# Sequence Edits in an Antibody Fv Against an Agitococcus SpoIIAA-like Protein

Target, SpoIIAA-like protein from Agitococcus: MTVTVDFEANQLLVLRGSGILTHEEFTQSKQAVAALLKQHGKLAIMIVIEEDFSQLQELADWHDTELDAFIQQHVTSLAILGSEKWSAAAQLFFLSGLVAFPIKYFPLAHEPLARAWLMP

Starting antibody Fv: VH: EVQLVESGGGLVQPGGSLRLSCAASGFTISKSYMHWVRQAPGKGLEWVARIDPKDGDTRYADSVKGRFTISADTSKNTAYLQMNSLRAEDTAVYYCAKTFGRRGGFTLSVWGQGTLVTVSS VL: DIQMTQSPSSLSASVGDRVTITCRASQDSYDGIPIVVAWYQQKPGKAPKLLIYWNILLASGVPSRFSGSGSGTDFTLTISSLQPEDFATYYCQQVRGEPVTFGQGTKVEIK

Co-folded model of the target and the binder:
């Protein structure tokens, strides 16, 4: 499985992506995130782009949906961890829309800093 | 298959007008940005305008502001470029292009084959 | 406005050579978001074709000999082993800021 979605007891949702992310996996992950937000209310999100992550081709064709609007309204903050080669693209993808919550990019080695940033 | 087909180019005198069309198939234009990019003979690529067909928001290059109008008709899945007060320097091949979607910036993923506009007396 | 400056303007190389084309942005960000580039190939009489997007990703159907790299203001397109069909003009584009801007192009000629 190239994507995992884990709910942690401290109101944190952790997504980890590895290998090749397909459109189907992206859609399923988004549905899982929405279900957790419906169950738990607003959450902080941490997305980890693993070192072996190699492709996210279908994400460039992302279309806004009612599900996307729901997710955006239920996120308190978003931290993204990844290698330097993904930094600009990840920020472009998530920050190119107008969102109401803070987003920050961290090196993979800085997961403790990202977790501290997410939990005031 | 995603395709863009331009039409409406031709020969026109300075001060004249033309309307270009960009018929889209294989996707719904409201799900991306639509752009016009031109290329004068022997020259590089010059961005002209873009529209978000979902809400009608537009932007223009300074060289064409006030003279050109980009528009979209989502019911016909078609974008347009109305060109008024044409000048010799507007002579170019005009390409229609689309972005992947409405997020991830202005990467032009699919291009039409272009339509030639010649402004000459 | 974000200017994109390509280097070189033209080059000649032999089949099998490694070819490197660079693109420099006049600033490293737009509205707090880092500059991201796309690369296009254009053959004479044809429309441009997307090769690389988001700095590093290959467009569908593009051979693996093409690669992109770079960050900040400096971006590179590399052809690892030049083929006869790679004779073309190459353009970079910054994909974030408006107005949308392209580099002036790099013409690649095969010796």
């Amino acid at each position: 499985m190239t994507v995992t979605v884990d709910f942690e007891a401290n109101q944190l949702l952790v997504l980890r992506g590895s290998g090749i992310l397909t459109h189907e996996e992206f859609t399923q992950s988004k549905q899982a995130v929405a279900a957790l937000l419906k169950q738990h209310g607003k959450l902080a999100i941490m997305i980890v782009i693993e070192e072996d992550f190699s492709q996210l081709q279908e994400l460039a064709d992302w279309h806004d949906t009612e599900l996307d609007a729901f997710i955006q309204q239920h996120v308190t903050s978003l931290a993204i961890l990844g290698s330097e080669k993904w930094s600009a693209a990840a920020q472009l993808f998530f920050l190119s829309g107008l969102v109401a919550f803070p987003i920050k990019y961290f090196p993979l080695a800085h997961e403790p800093l990202a977790r501290a940033w997410l939990m005031p | 298959e995603v395709q863009l087909v331009e039409s409406g180019g031709g020969l026109v005198q300075p001060g004249g007008s033309l309307r270009l069309s960009c018929a889209a198939s294989g996707f719904t234009i409201s799900k991306s940005y639509m752009h016009w990019v031109r290329q004068a003979p022997g020259k590089g690529l010059e961005w002209v305008a873009r529209i978000d067909p979902k809400d009608g928001d537009t932007r223009y290059a300074d060289s064409v502001k006030g003279r050109f109008t980009i528009s979209a008709d989502t019911s016909k899945n078609t974008a347009y470029l109305q060109m008024n007060s044409l000048r010799a320097e507007d002579t170019a091949v005009y390409y229609c292009a689309k972005t992947f979607g409405r997020r991830g910036g202005f990467t032009l993923s699919v291009w039409g084959q272009g339509t030639l506009v010649t402004v000459s007396s | 406005d974000i200017q994109m400056t390509q280097s070189p303007s033209s080059l000649s190389a032999s089949v099998g050579d490694r070819v490197t084309i660079t693109c420099r942005a006049s600033q490293d960000s737009y509205d707090g978001i880092p500059i991201v580039v796309a690369w296009y190939q254009q053959k004479p009489g044809k429309a441009p074709k997307l090769l690389i997007y988001w700095n590093i990703l290959l467009a569908s159907g593009v051979p693996s000999r093409f690669s992109g790299s770079g960050s900040g203001t400096d971006f590179t397109l590399t052809i690892s082993s030049l083929q006869p069909e790679d004779f073309a003009t190459y353009y970079c584009q910054q994909v974030r800021g408006e107005p949308v801007t392209f580099g002036q192009g790099t013409k690649v000629e095969i010796k």

All structures here are computed models, and the effects on binding were predicted by scoring those modelled interfaces, not measured. Binder residues carry the prefix H: or L:, target residues carry none, and numbering is sequential along each chain.

## L:L58M

The first candidate carried the single edit L:L58M in CDR-L2 and was predicted to leave the stability of the complex essentially unchanged. L:L58 had no lasting contact with the target, and L:M58 came only marginally close to target Q55. Swapping one hydrophobic side chain for another at the rim probably had little to act on. The starting design remained the working design.

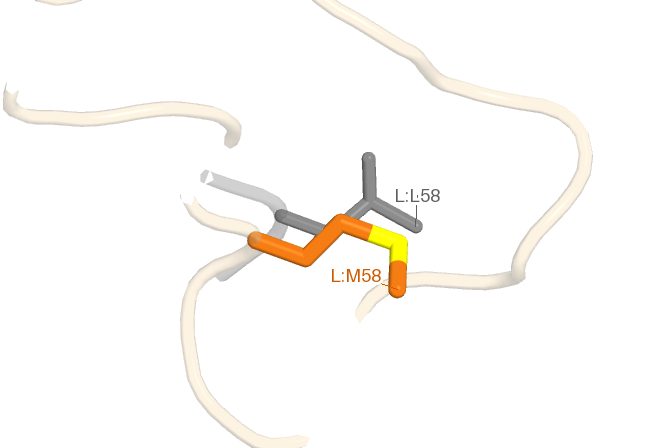
Close-up of L:L58M, with the old side chain in gray and the new one in orange; no target residue (blue) is close enough to be drawn. Each close-up shows one of several predicted models, with close polar atoms joined by dashes; the text follows the consensus of the predictions, so the two can differ.

## H:K31Y/H:G101I/L:W54M/L:I56M

This candidate combined H:K31Y in CDR-H1, H:G101I in CDR-H3, and L:W54M and L:I56M in CDR-L2. It was predicted to stabilize the complex by a large margin and became the working design. H:Y31 kept the lysine's contact with target H63, while H:I101 lay against W62 and H63, where glycine had made only slight contact with W62. Both methionines kept their predecessors' contacts: L:M54 with L56, A89 and F93, and L:M56 with K85 and W86. Elsewhere, the unedited H:R103 gained a salt bridge with D68 and contacts with F26 and L95, although a backbone hydrogen bond from H:G104 to S96 was lost. The added charge pairing may have contributed, but the four edits cannot be separated.

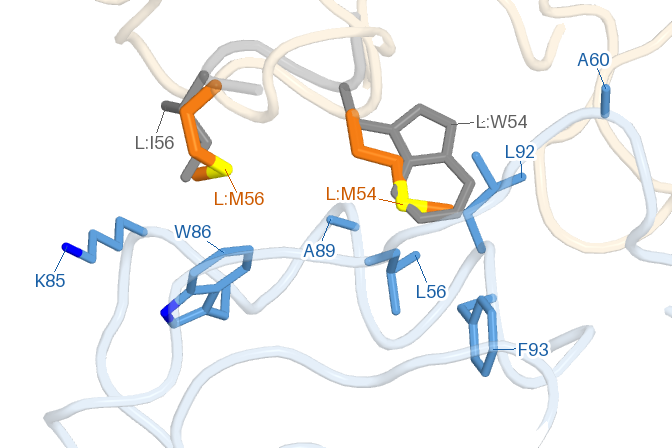
Close-up of L:W54M and L:I56M, with target residues L56, A60, K85, W86, A89, L92 and F93.

## H:Y31F/H:F100N/H:R103I/L:P34A

H:Y31F, H:F100N and H:R103I were joined here by L:P34A in CDR-L1, and the candidate was predicted to destabilize the complex strongly. The working design was kept. In it, H:Y31 contacted target H63, H:F100 contacted L59, and L:P34 contacted A88. H:R103 did far more: it formed salt bridges with D64 and D68, hydrogen-bonded to F93, and lay against F26, F93 and L95. The model did not place the new side chains reliably, so their contacts are unknown. Isoleucine cannot replace arginine's positive charge, which is a likely part of the loss, though not one isolated from the other edits.

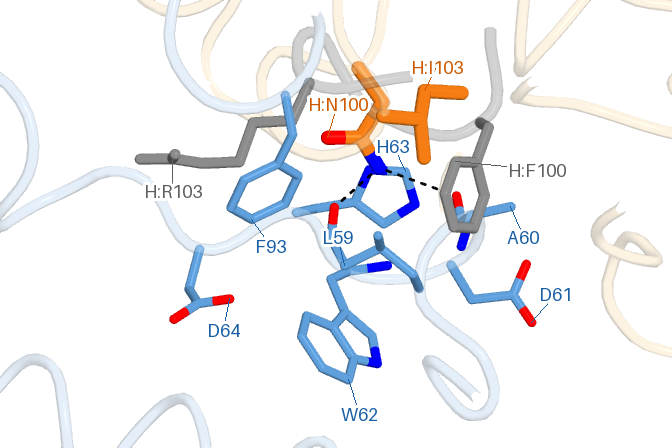
Close-up of H:R103I and H:F100N, with target residues L59, A60, D61, W62, H63, D64 and F93.

## H:R103F/L:P34D/L:M54W/L:M56D

With H:R103F, L:P34D, L:M54W and L:M56D together, the complex was predicted to be strongly destabilized, and the working design stood. Phenylalanine could offer bulk near target F26, F93 and L95 but no charge for D64 and D68, a plausible weakness. Meanwhile, L:P34D and L:M56D put acids where uncharged side chains had met A88 and the K85/W86 pair. L:M54W restored the starting residue. None of the four new side chains had a dependable modelled position, so their shares of the loss remain unresolved.

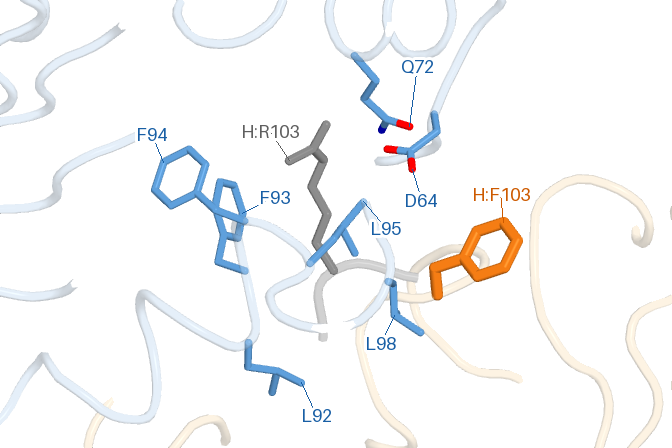
Close-up of H:R103F, the variant laid onto the earlier design's pose, with target residues D64, Q72, L92, F93, F94, L95 and L98.

## H:Y31N/H:R103S/L:M56E/L:L57E

The combination of H:Y31N, H:R103S, L:M56E and L:L57E was also predicted to destabilize the complex by a large margin, leaving the working design in place. Serine is small and uncharged, so it could not supply the salt bridges that H:R103 made with target D64 and D68. In CDR-L2, L:L57 had rested on Q55, L56 and W86, and glutamate is poorly suited to the hydrophobic part of that surface. These are inferences from chemistry alone, because the new contacts could not be modelled with confidence and the edits were tried together.

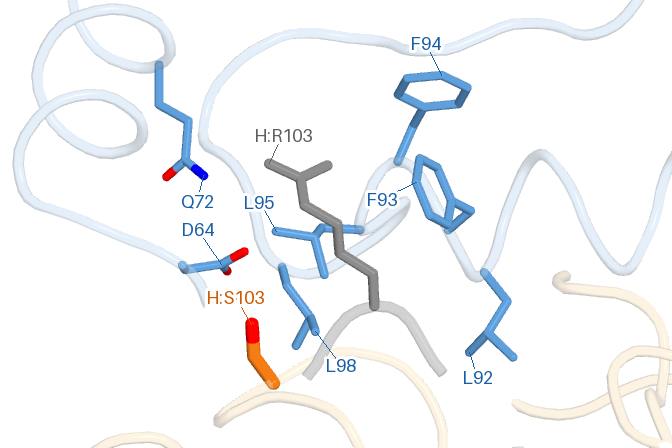
Close-up of H:R103S, the variant laid onto the earlier design's pose, with target residues D64, Q72, L92, F93, F94, L95 and L98.

## H:R103A/L:Y53W/L:L57I/L:L58Y

H:R103A was tried with three light-chain edits: L:Y53W in the framework, and L:L57I and L:L58Y in CDR-L2. The candidate was predicted to destabilize the complex strongly and was not carried forward. H:A103 retained only slight contact with target L95 and L98. L:W53 widened its contacts to L56, L59 and F93, and L:I57 still met L56 and W86, but L:Y58 lost the backbone hydrogen bond to Q55. The binder also shifted on the target, and H:I101 lost W62. The new tryptophan contacts evidently did not make up for the combined losses, of which the arginine's charge may be the most important.

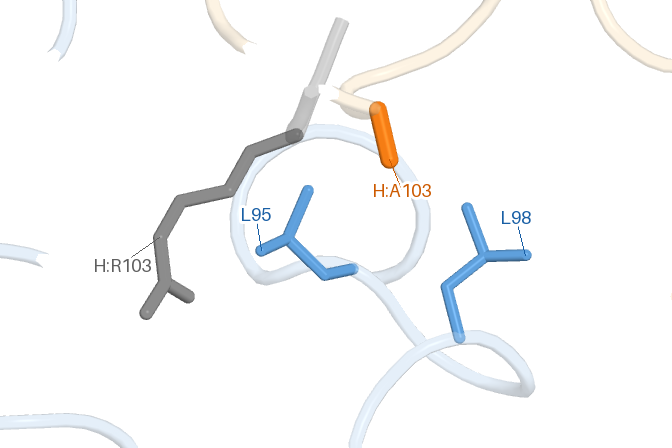
Close-up of H:R103A, the old binder laid onto the new pose, with target residues L95 and L98.

## H:R103D

H:R103D was tested alone, and it too was predicted to destabilize the complex by a large margin. The working design was unchanged. Here the loss can be assigned to position 103 itself. The edit replaced a positive side chain with a negative one opposite target D64 and D68, so repulsion where there had been attraction is the likely reason. No reliable placement of H:D103 was obtained.

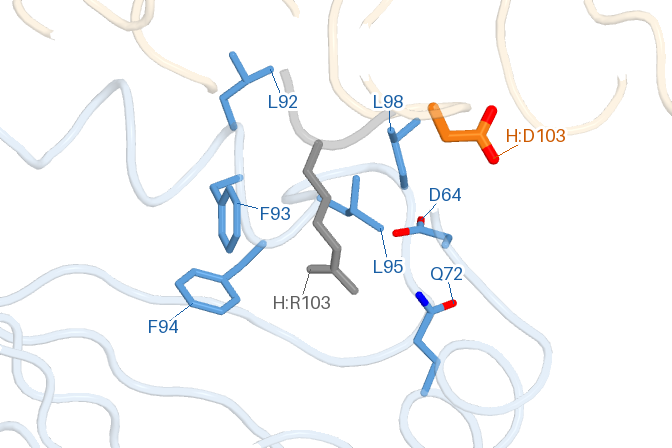
Close-up of H:R103D, the variant laid onto the earlier design's pose, with target residues D64, Q72, L92, F93, F94, L95 and L98.

## H:G105K/L:Y53I/L:L57I/L:S60N

This candidate paired H:G105K in CDR-H3 with L:Y53I, L:L57I and L:S60N, and was predicted to destabilize the complex strongly. The working design held. Several contacts were in fact gained: H:K105 reached target L92 and L95 and hydrogen-bonded to the backbone of L92, while L:N60 met E58. Against this, L:I57 kept W86 but lost Q55 and L56, and the unedited H:R103 lost F26 and its side-chain hydrogen bond to the backbone of F93. Disturbance of that arginine may explain the result, but the edits were not isolated.

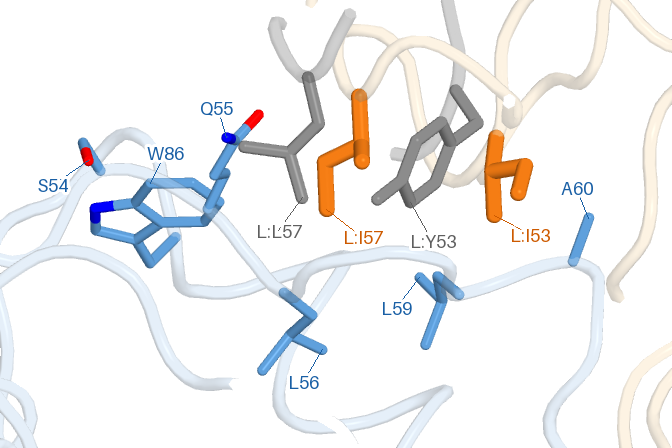
Close-up of L:L57I and L:Y53I, with target residues S54, Q55, L56, L59, A60 and W86.

## L:I33H

The single CDR-L1 edit L:I33H was predicted to stabilize the complex, a plain gain, and was carried into the working design. L:I33 had only lain against target S96. L:H33 kept that contact, added G97, and formed a hydrogen bond with S96. A polar side chain probably suits this serine better than an aliphatic one. The model also showed H:R102 in a salt bridge with D64 and L:R96 against L92.

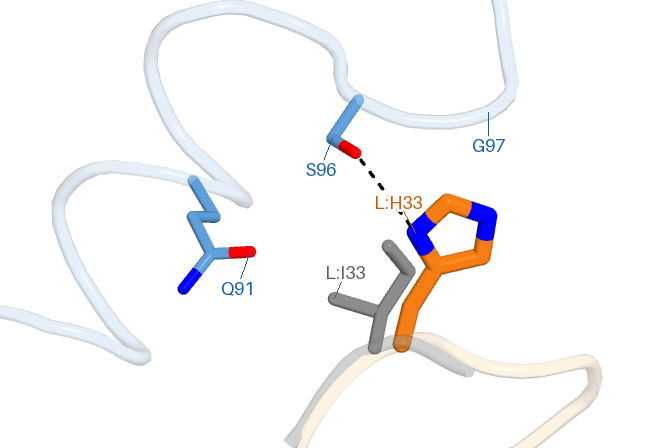
Close-up of L:I33H, with target residues Q91, S96 and G97.

## L:R96L

L:R96L, a single edit in CDR-L3, was predicted to destabilize the complex by a large margin, so L:R96 was retained. The arginine had contacted target L92. Leucine is also hydrophobic, but it is shorter and has neither charge nor hydrogen-bonding groups in its side chain, which suggests that greasy contact alone was not enough. L:L96 had no trustworthy modelled position.

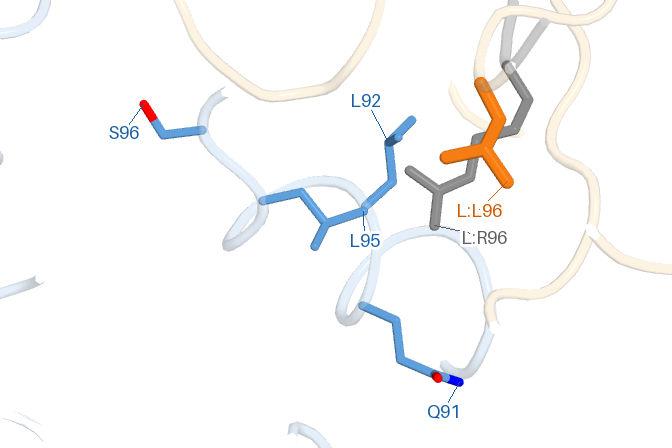
Close-up of L:R96L, with target residues Q91, L92, L95 and S96.

## H:F100L

The CDR-H3 edit H:F100L was predicted to make no appreciable difference to the stability of the complex, and the working design stayed as it was. H:F100 had contacted target L59 and A60; H:L100 kept L59 only. The salt bridge between H:R102 and D64 also disappeared from the model. Leucine's remaining hydrophobic contact may have been sufficient here.

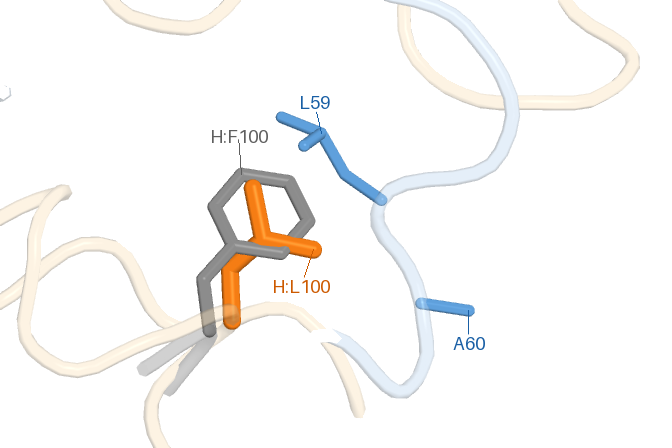
Close-up of H:F100L, with target residues L59 and A60.

## L:L58N

L:L58N likewise was predicted to leave the complex about as stable as before, and was not adopted. The backbone hydrogen bond from position 58 to target Q55 gave way to slight contact, and the H:R102 salt bridge with D64 was again absent. A polar side chain was apparently tolerable at this edge, where the leucine side chain had made little contact of its own.

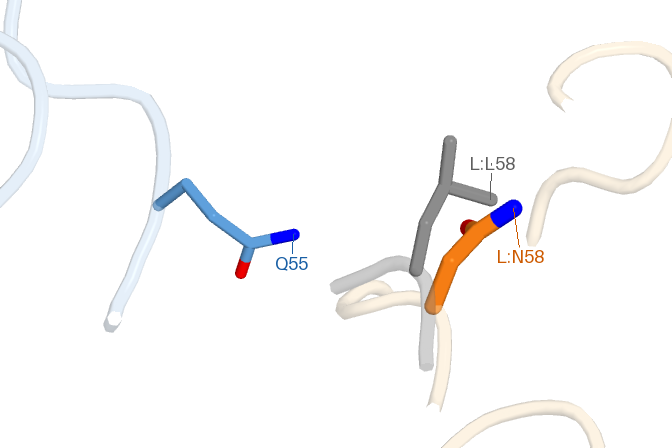
Close-up of L:L58N, with target residue Q55.

## H:I101G/L:Y53F/L:M56P/L:L58M

H:I101G, L:Y53F, L:M56P and L:L58M were introduced together, and the candidate was predicted to stabilize the complex, again a plain gain. It became the working design. H:G101 restored the starting residue and gave up contact with target W62. L:F53 lost the tyrosine's hydrogen bond to the backbone of L56 but stayed against L59, L:P56 still covered K85 and W86, and L:M58 kept the backbone hydrogen bond to Q55. L:M54 gained L92 while losing L56, and H:R103 lost its salt bridge with D64. The contacts do not single out a reason for the gain.

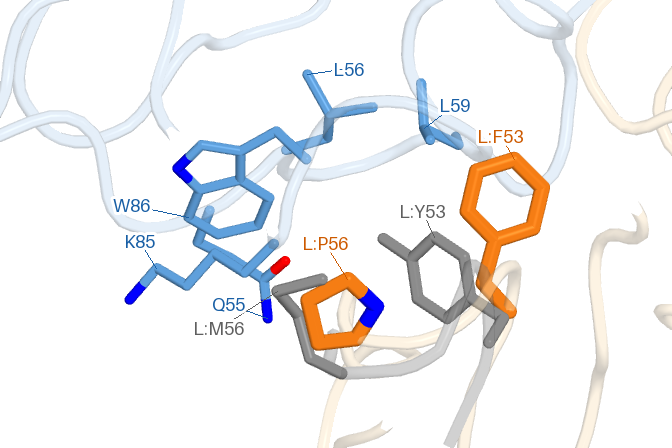
Close-up of L:Y53F and L:M56P, with target residues Q55, L56, L59, K85 and W86.

## L:R96H

L:R96H, made alone, was predicted to destabilize the complex strongly, and the working design was kept. L:H96 still contacted target L92 but lost the arginine's hydrogen bond to the backbone of S96. On the heavy chain, H:Y31 moved from H63 to T65, and H:R103 lost F26. Histidine is shorter than arginine, and may be too short to serve both L92 and S96.

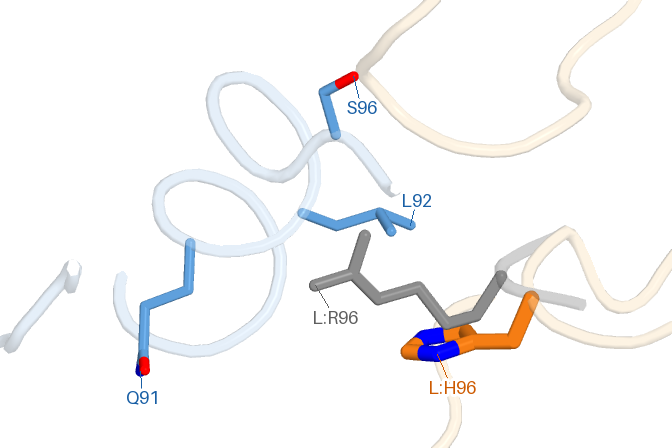
Close-up of L:R96H, with target residues Q91, L92 and S96.

## Final design

The best design overall was the one that entered the last comparison. Relative to the start it carried H:K31Y/L:I33H/L:Y53F/L:W54M/L:I56P/L:L58M, and it was predicted to form a far more stable complex.

Final antibody Fv: VH: EVQLVESGGGLVQPGGSLRLSCAASGFTISYSYMHWVRQAPGKGLEWVARIDPKDGDTRYADSVKGRFTISADTSKNTAYLQMNSLRAEDTAVYYCAKTFGRRGGFTLSVWGQGTLVTVSS VL: DIQMTQSPSSLSASVGDRVTITCRASQDSYDGHPIVVAWYQQKPGKAPKLLIFMNPLMASGVPSRFSGSGSGTDFTLTISSLQPEDFATYYCQQVRGEPVTFGQGTKVEIK

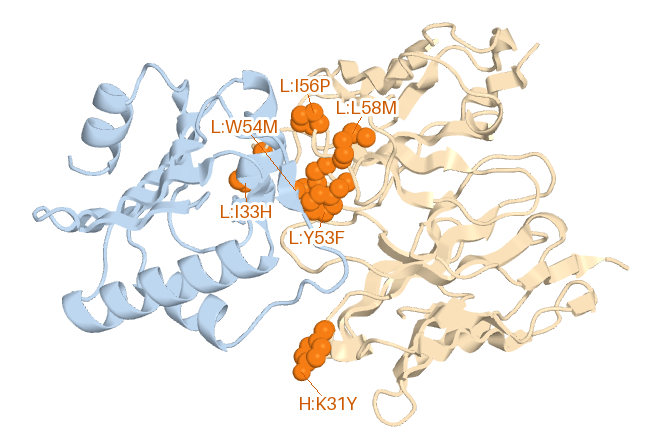
The whole final complex, with the target in pale blue, the binder in pale orange, and the side chains that differ from the start as orange spheres.

## What this target wants from a binder

The predictions favor arginine at two positions above all. H:R103 should face the acidic D64 and D68 while lying against F26, F93 and L95. Aspartate alone was strongly unfavorable there, and isoleucine, phenylalanine, serine and alanine all appeared in strongly unfavorable combinations. L:R96 should span L92 and the backbone of S96, since neither leucine nor histidine substituted for it. Lysine was not tried at either position.

At L:33, a polar side chain able to hydrogen-bond with S96 is favored over isoleucine. Around K85 and W86, uncharged side chains at L:56 are the safer choice: isoleucine, methionine and proline all kept the contact, while acids there appeared only in failing combinations. Leucine at L:57 is likewise best kept, though its replacements were never tested alone.

Other positions look more forgiving. H:100 accepted leucine, and L:58 accepted methionine or asparagine, with little predicted change. Isoleucine at H:101 was not essential, as glycine returned in a better design. Tyrosine at H:31 and phenylalanine at L:53 belonged to favorable combinations, but their individual value is unproven, as is the role of L:P34. The main things to avoid are losing the positive charge at H:103, shortening L:R96, and assuming that extra contacts will offset either loss.